The starting design is a helical minibinder modelled against an F5/8 type C domain-containing protein from Lottia gigantea.

Target sequence: MWLRPSCQESHDHMKGREDISTNIAFHKPTEMSSLLEAPYFSCRGVDGIFTNDSIMHTVDATTEWWCVDLEKTCNFREIILYNRNGSQDISNRMIGFELRISTSGKCDETTFNSTSLCYKDQQLTGQLVYNITDCNQVPSIQFLSRLIFISPKQNEFINFRELVVRI

Starting binder sequence: SLWLDYLLGSGDPELREAAAAFARRLAEVSEDAQDLFAAWFNATRSGRMSREAFEARMGDRLARLVGDDMIDQFREVLDILDRVEQ

Computed backbone of the complex, before any changes:
């Protein structure tokens, strides 16, 4: 967090906020694999601002990821991903994205490479909002984690407004 | 965008002029193309990916969105920047 000074908790002009008290990802530590440019830092994905003014954004290398550390293992009721609100071409960047989980490690590349695949998008078009209520890829994997990784298909940007985690 | 502001604020007039011409053109292309040029600039400048690796991956995607002459124009901006920073 201190390495990303432009992602302030007291950003007094927050608009479009949801009820922060129900989102356990709010202002939790984040990292991502790369940065397109300032101010699209990783903490934009959990800053409580749901407008396009506050998106996280990577470049489009072979494998990109974004990660939030909930700081403890949590059972999820729902994960809501608010995609970047742009043209259909922009929304389509999220086609085939993966949600990966781990109960140990850190938001880093080593941990990313050892995560469990929980959810994979199977929709044909990009959506503005994704609601995830279970792991659709491996029925034996519980919908719980400490770390949540979001990654796009290969050679694609990942960019979105907010990830909300409800328990 | 901050990467264009960096180029446009250069003390070198050749770089400023080339960047301004490119920026005017960049304003007219799709958001997808704009993000690809930003990715190209920032990835190679940060050292996260070599310029050669990025260009090998980008050629087809960016060429489908803009003309080869615009890609060449961007390469010229990067070449000028490299000379200025040496």
């Amino acid at each position: 967090m201190w390495l990303r000074p432009s992602c302030q908790e007291s950003h007094d002009h927050m608009k479009g906020r949801e009820d922060i008290s129900t989102n356990i990802a709010f202002h939790k530590p984040t990292e991502m694999s790369s940065l397109l440019e300032a101010p699209y830092f990783s903490c934009r994905g959990v800053d409580g601002i749901f407008t396009n003014d506050s998106i996280m954004h990577t470049v489009d290398a072979t494998t990109e990821w974004w990660c939030v550390d909930l700081e403890k293992t949590c059972n999820f009721r729902e994960i809501i991903l608010y995609n970047r609100n742009g043209s259909q071409d922009i929304s389509n960047r999220m086609i085939g994205f993966e949600l990966r989980i781990s109960t140990s490690g850190k938001c880093d590349e080593t941990t990313f490479n050892s995560t469990s695949l929980c959810y994979k998008d199977q929709q044909l078009t990009g959506q503005l909002v994704y609601n995830i209520t279970d792991c659709n890829q491996v029925p034996s994997i519980q919908f719980l984690s400490r770390l949540i990784f979001i990654s796009p298909k290969q050679n694609e940007f990942i960019n979105f407004r907010e990830l909300v985690v409800r328990i | 965008s901050l990467w264009l502001d960096y180029l446009l604020g250069s003390g070198d007039p050749e770089l400023r002029e080339a960047a301004a011409a490119f920026a005017r053109r960049l304003a007219e292309v799709s958001e997808d193309a704009q993000d690809l040029f930003a990715a190209w600039f920032n990835a190679t400048r940060s050292g996260r990916m070599s310029r050669e690796a990025f260009e090998a991956r980008m050629g087809d995607r960016l060429a489908r969105l803009v003309g080869d002459d615009m890609i060449d124009q961007f390469r010229e901006v990067l070449d000028i920047l490299d000379r200025v920073e040496q």

All structures and binding effects here are computed predictions, not measurements.

The binder's helix 3 lies across the site. Its Glu31, Asp32 and Asp35 form salt bridges with a basic patch made by target Arg84 and Arg93, while its Leu36 and Ala39 rest against target Phe157. From helix 4, binder Arg57 and Arg61 reach acidic target loops, and from helix 1, binder Leu2 touches target Ala38. Every mutation below is made in the binder, on the running best.

## Variant 1

Problem: Is the Arg61Trp variant predicted to be a weaker or stronger partner for the target?

Solution: Weaker, it appears. Binder Arg61 forms salt bridges with target Asp60 and Glu156 and a hydrogen bond to the backbone of target Asn155. With tryptophan, no reliable binding arrangement emerges, plausibly because a neutral ring cannot replace the charge pairing. The starting design stays.

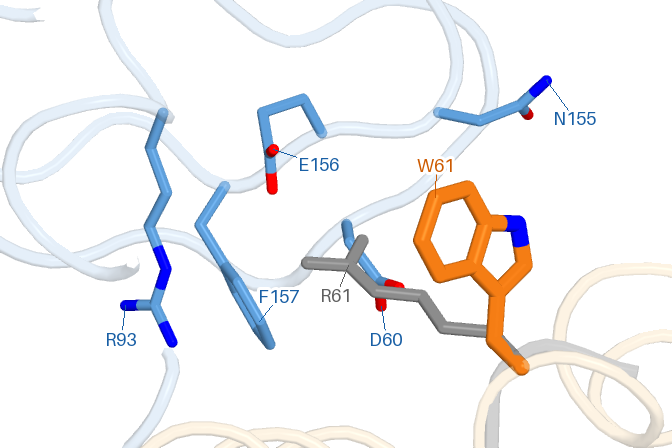
Arg61Trp is overlaid on the earlier pose near target Asp60, Asn155 and Glu156, with the old side chain gray, the new one orange and target residues blue. Only one of the repeated predictions is pictured each time, with dashes for its possible hydrogen bonds; the discussion ignores those that don't recur across predictions.

## Variant 2

Problem: Suppose someone swapped in Leu26Asp. Would that be an upgrade for binding?

Solution: Yes, a large predicted upgrade. Neither residue at this helix 2 position keeps contact with the target, so the effect is presumably indirect. Elsewhere, binder Trp3 gains a backbone hydrogen bond to target Glu37, and binder Ala43 and Arg48 settle against target Val59 and Ala61 respectively, though binder Arg61 loses its bond to target Asn155. This becomes the running best.

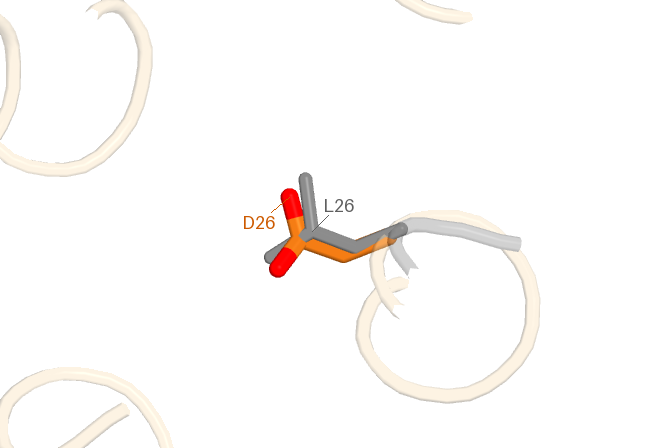
Leu26Asp is shown with no target residue close enough to draw.

## Variant 3

Problem: How would Trp40Tyr change the interaction with the target?

Solution: It is expected to weaken it. Neither ring touches the target steadily. Binder Met58 gains contacts, but binder Leu2, Ala43 and Arg48 lose theirs with target Glu37, Val59 and Ser33 respectively. The larger ring may help seat helix 3, and Trp40 is kept.

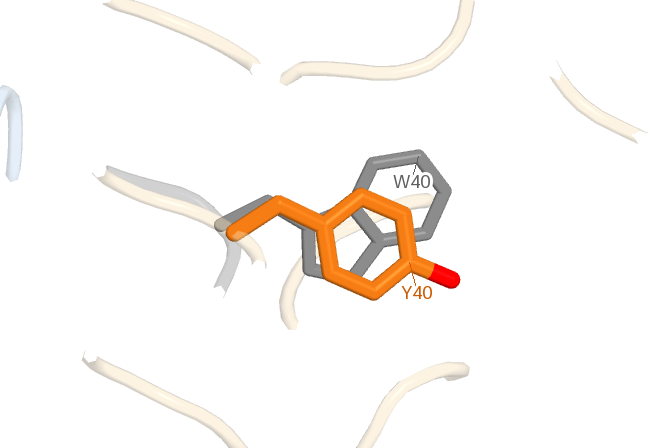
Trp40Tyr appears without any target residue in drawing range.

## Variant 4

Problem: Does Ser50Thr+Leu65Ala make a weaker or stronger partner?

Solution: Weaker, by prediction. Both loop positions lack steady target contact before and after. Binder Arg61 regains its bond to target Asn155, but binder Ala43 leaves target Val59, and binder Arg48 leaves target Ser33 and Ala61. Neither mutation can be singled out, and both are dropped.

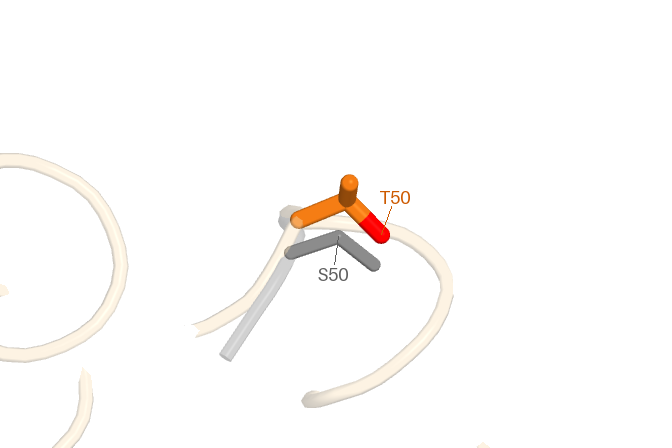
Ser50Thr is shown with the old binder overlaid on the new pose and no target residue nearby.

## Variant 5

Problem: Would swapping in Leu81Ala be an upgrade?

Solution: Yes, the modelled gain is large. This helix 5 position stays clear of the target with either residue, so a change in the binder's own packing may be responsible. Binder Trp40 now hydrogen bonds to target Asp60, binder Asn42 bonds to target Glu37, and binder Arg48 meets target Val59, while binder Arg61 gives up its salt bridge to target Asp60. Ala81 joins Asp26 in the running best.

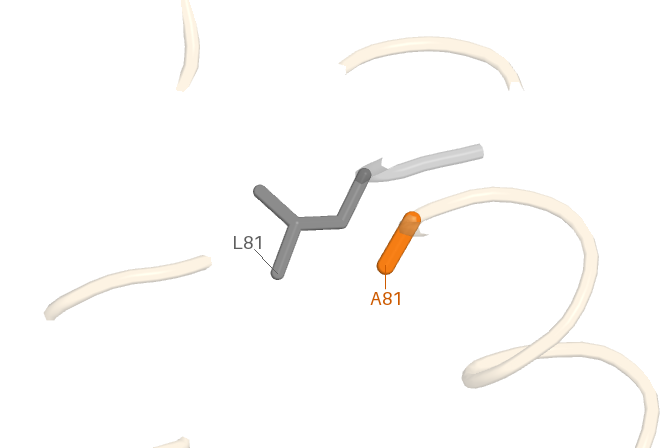
Leu81Ala is shown with no target residue near enough to include.

## Variant 6

Problem: What would Arg24Glu+Ala53Asp do to the interaction?

Solution: It is predicted to strengthen it. Neither position, in helices 2 and 4, holds a target contact before or after. Binder Arg61, however, recovers its links to target Asp60 and Asn155 and no longer sits close to the like charge of target Arg93. That may explain the gain, though the credit cannot be divided between the mutations. Both enter the running best.

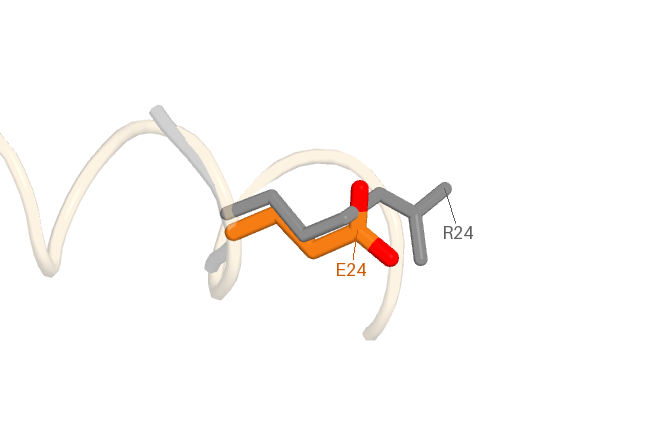
Arg24Glu appears with no target residue within drawing distance.

## Variant 7

Problem: Is the Asp32Tyr variant a weaker or stronger partner?

Solution: Much weaker, the prediction suggests. Binder Asp32 pairs with target Arg93, despite lying near the like charge of target Asp89. With tyrosine, the binder finds no dependable placement, so the salt bridge probably outweighs the repulsion. Asp32 stays.

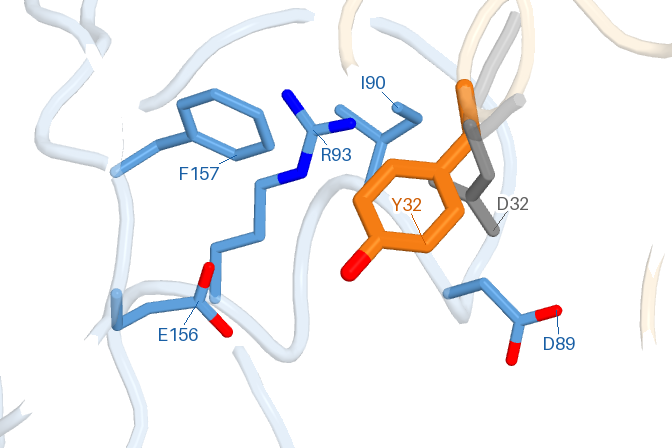
Asp32Tyr is overlaid on the earlier pose beside target Asp89, Ile90 and Arg93.

## Variant 8

Problem: Suppose someone tried Asp35Lys. Would binding improve?

Solution: No, a steep downgrade is expected. Binder Asp35 bridges target Arg84 and Arg93, hydrogen bonds to target His57 and lies against target Phe157. The lysine variant cannot be placed with confidence, likely because it brings positive charge into an already positive patch. It is discarded.

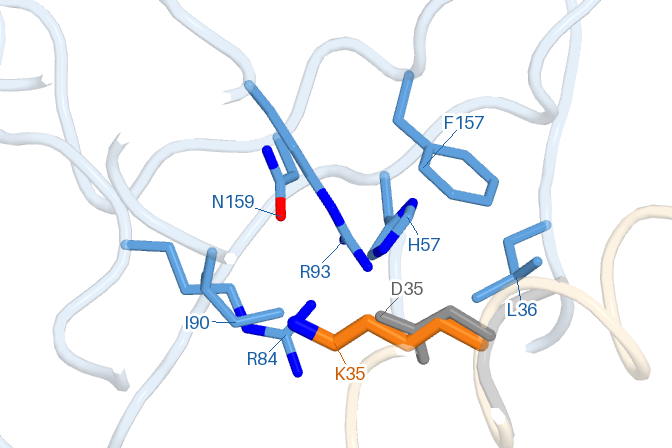
Asp35Lys is overlaid on the earlier pose among target His57, Arg84, Arg93 and Phe157.

## Variant 9

Problem: How would Asp32Asn+Ala39His change the interaction?

Solution: It would greatly weaken it in the model. Asparagine removes the charge that pairs with target Arg93, and histidine adds bulk where binder Ala39 fits against target Val59 and Phe157. The resulting placement is uncertain, and either mutation could be the cause. Neither is kept.

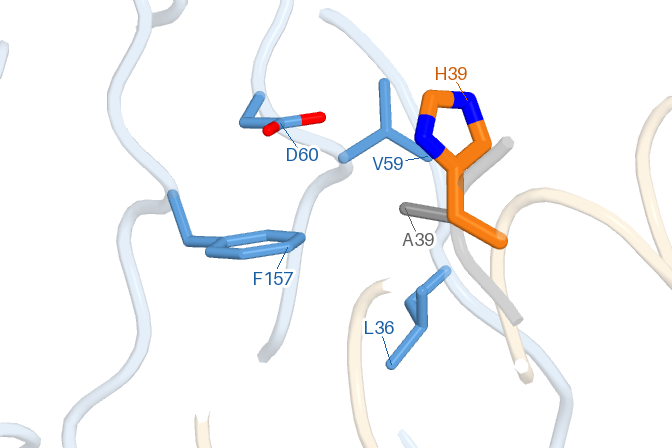
Ala39His is shown with target Leu36, Val59, Asp60 and Phe157.

## Variant 10

Problem: Is Val84Ala a weaker or stronger partner?

Solution: Apparently neither, as predicted binding is about the same. This helix 5 position has no lasting target contact with either side chain and seems tolerant of trimming. The running best keeps Val84.

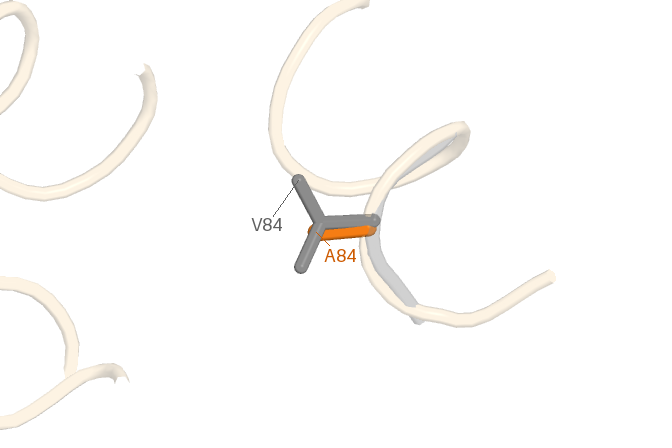
Val84Ala is shown with no target residue close by.

## Variant 11

Problem: Would Arg61His be an upgrade for binding?

Solution: No, a large computed downgrade. Binder Arg61 links target Asp60, Glu156 and Asn155, whereas histidine yields no trustworthy arrangement. Histidine is shorter and mostly neutral, so this result and the tryptophan one suggest a need for both reach and positive charge. Arg61 stays.

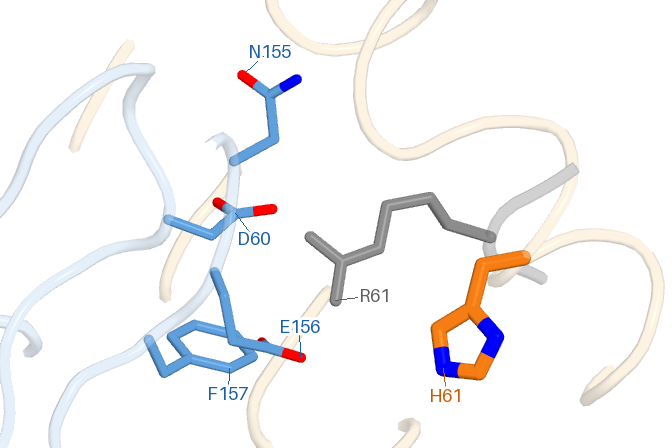
Arg61His is overlaid on the earlier pose near target Asp60, Asn155, Glu156 and Phe157.

## Variant 12

Problem: How would Leu2Phe+Asp35Ser affect the interaction?

Solution: It is predicted to weaken it sharply. Binder Phe2 keeps leucine's contacts with target Glu37 and Ala38. Binder Ser35 still touches target Phe157 but loses the bonds to target His57, Arg84 and Arg93. That makes serine the likelier cause, although neither mutation is tested alone. Both are dropped.

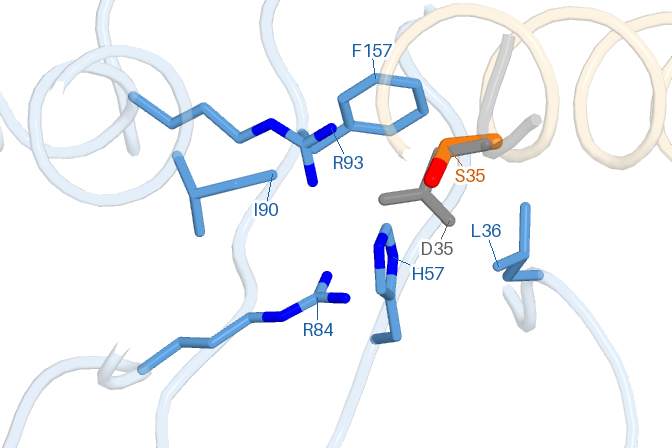
Asp35Ser is shown with target His57, Arg84, Arg93 and Phe157.

## Variant 13

Problem: Is the Ala39Met variant a weaker or stronger partner?

Solution: Far weaker, according to the model. Binder Ala39 nestles against target Val59 and Phe157, but methionine meets target Leu36, Tyr40 and His57 instead. The binder shifts, and its Leu2 loses target Glu37 and Ala38. The original space seems too tight for a long side chain, so Ala39 stays.

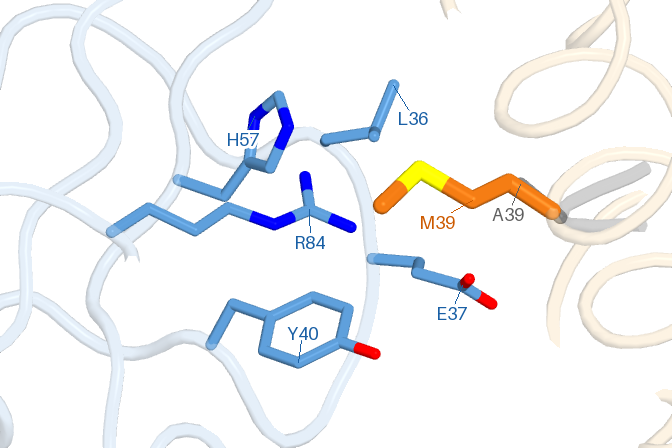
Ala39Met is shown near target Leu36, Tyr40 and His57, with the old binder overlaid on the new pose.

## Variant 14

Problem: Suppose someone swapped in Leu36Val. Would that be an upgrade?

Solution: No, the prediction is more of a wash. Valine preserves the contact that binder Leu36 makes with target Phe157, suggesting that a smaller hydrophobic group suffices. The running best is unchanged.

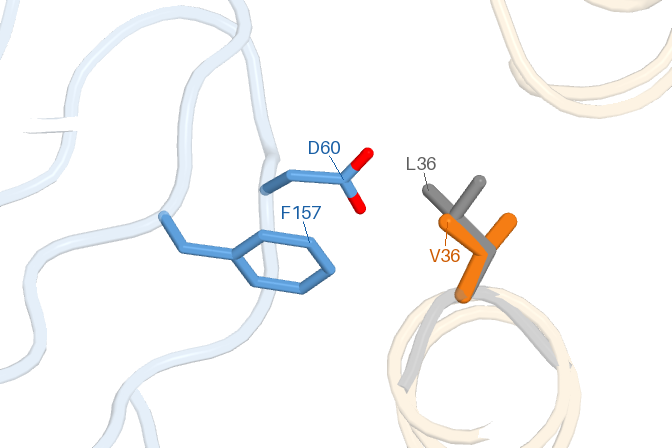
Leu36Val is shown beside target Asp60 and Phe157.

## Variant 15

Problem: How would Asp26Leu+Ala39Met change the interaction?

Solution: It is expected to weaken it greatly. Binder position 26 returns to leucine, still away from the target. Binder Met39 again trades target Val59 and Phe157 for target Leu36 and His57, and the binder moves. Ala39Met alone already brings a large predicted loss, so the reversion's share is unclear. Neither is kept.

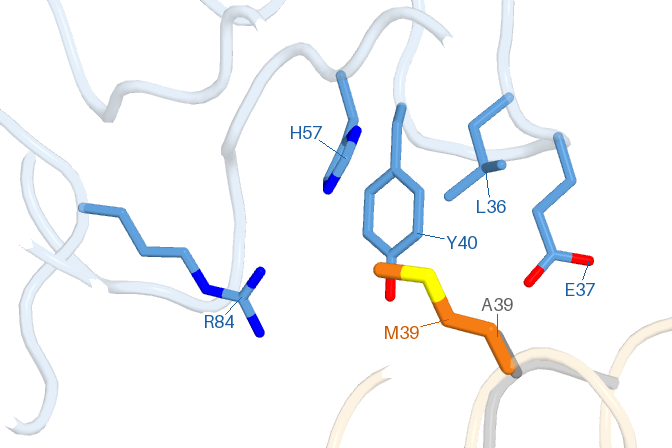
Ala39Met appears among target Leu36, Glu37 and His57, with the old binder superimposed on the new pose.

## Variant 16

Problem: Does Glu31Tyr+Met49Phe give a weaker or stronger partner?

Solution: Much weaker, in the computed complex. Binder Glu31 forms a salt bridge with target Arg84, whereas tyrosine only grazes target Arg84 and Arg93. In the binder loop, Phe49 covers target Val59, Asp60 and Ala61 as methionine does. The lost charge is the more evident suspect, but the effects are not separated. Both mutations are dropped.

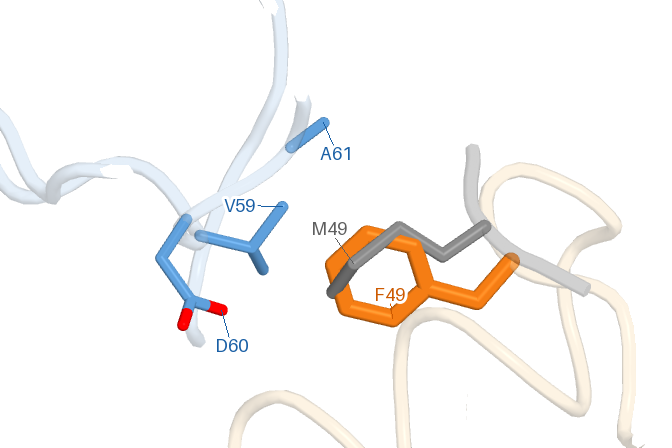
Met49Phe is shown with target Val59, Asp60 and Ala61.

## Variant 17

Problem: Would Leu36Ser+Arg48Ala be an upgrade for binding?

Solution: No, a major predicted downgrade. Binder Ser36 makes only faint contact with target Phe157. Binder Arg48 lies along target Ser33, Ser34, Val59 and Ala61, bonds to the backbone of target Thr63 and pairs with target Glu64, and alanine keeps none of this. Both losses could contribute, and the running best stands.

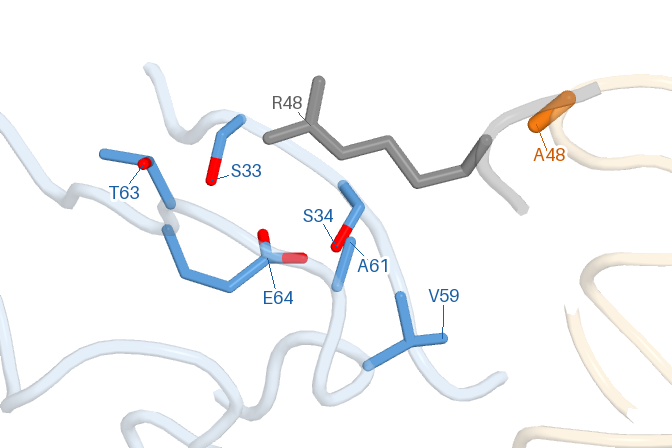
Arg48Ala is shown with target Ser33, Ser34, Val59, Ala61, Thr63 and Glu64.

## The overall best

Variant 6 is the overall best, carrying Arg24Glu+Leu26Asp+Ala53Asp+Leu81Ala. It has a confidently modelled interface and is predicted to bind far better than the start.

Final binder sequence: SLWLDYLLGSGDPELREAAAAFAERDAEVSEDAQDLFAAWFNATRSGRMSREDFEARMGDRLARLVGDDMIDQFREVLDIADRVEQ

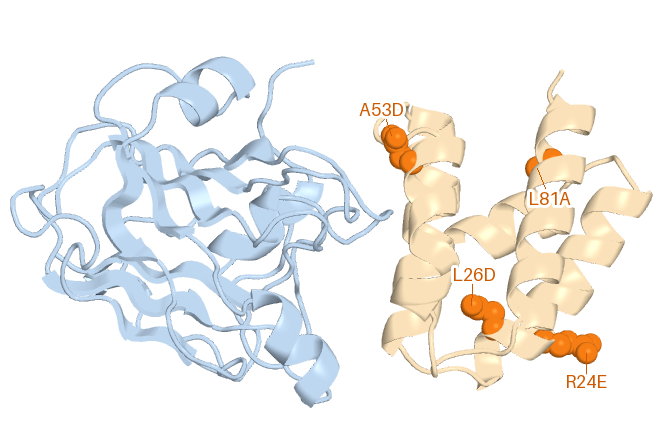
The final complex shows the target in pale blue and the binder in pale orange, with side chains that differ from the start as orange spheres.

## What the target wants

The predictions favor acidic side chains at binder positions 31, 32 and 35, facing target Arg84 and Arg93. They favor arginine at binder position 61, beside target Asp60 and Glu156, and at 48, beside target Glu64. The evidence for binder positions 31 and 48 comes only from paired mutations.

Against target Phe157, they favor leucine or valine at binder position 36 and a small alanine at 39. Tryptophan is preferred to tyrosine at binder position 40. What they disfavor is neutralizing or reversing the paired charges, or crowding position 39.

Every predicted gain comes from positions without steady target contact, so the favored approach is to preserve the interface side chains and explore the scaffold that positions them.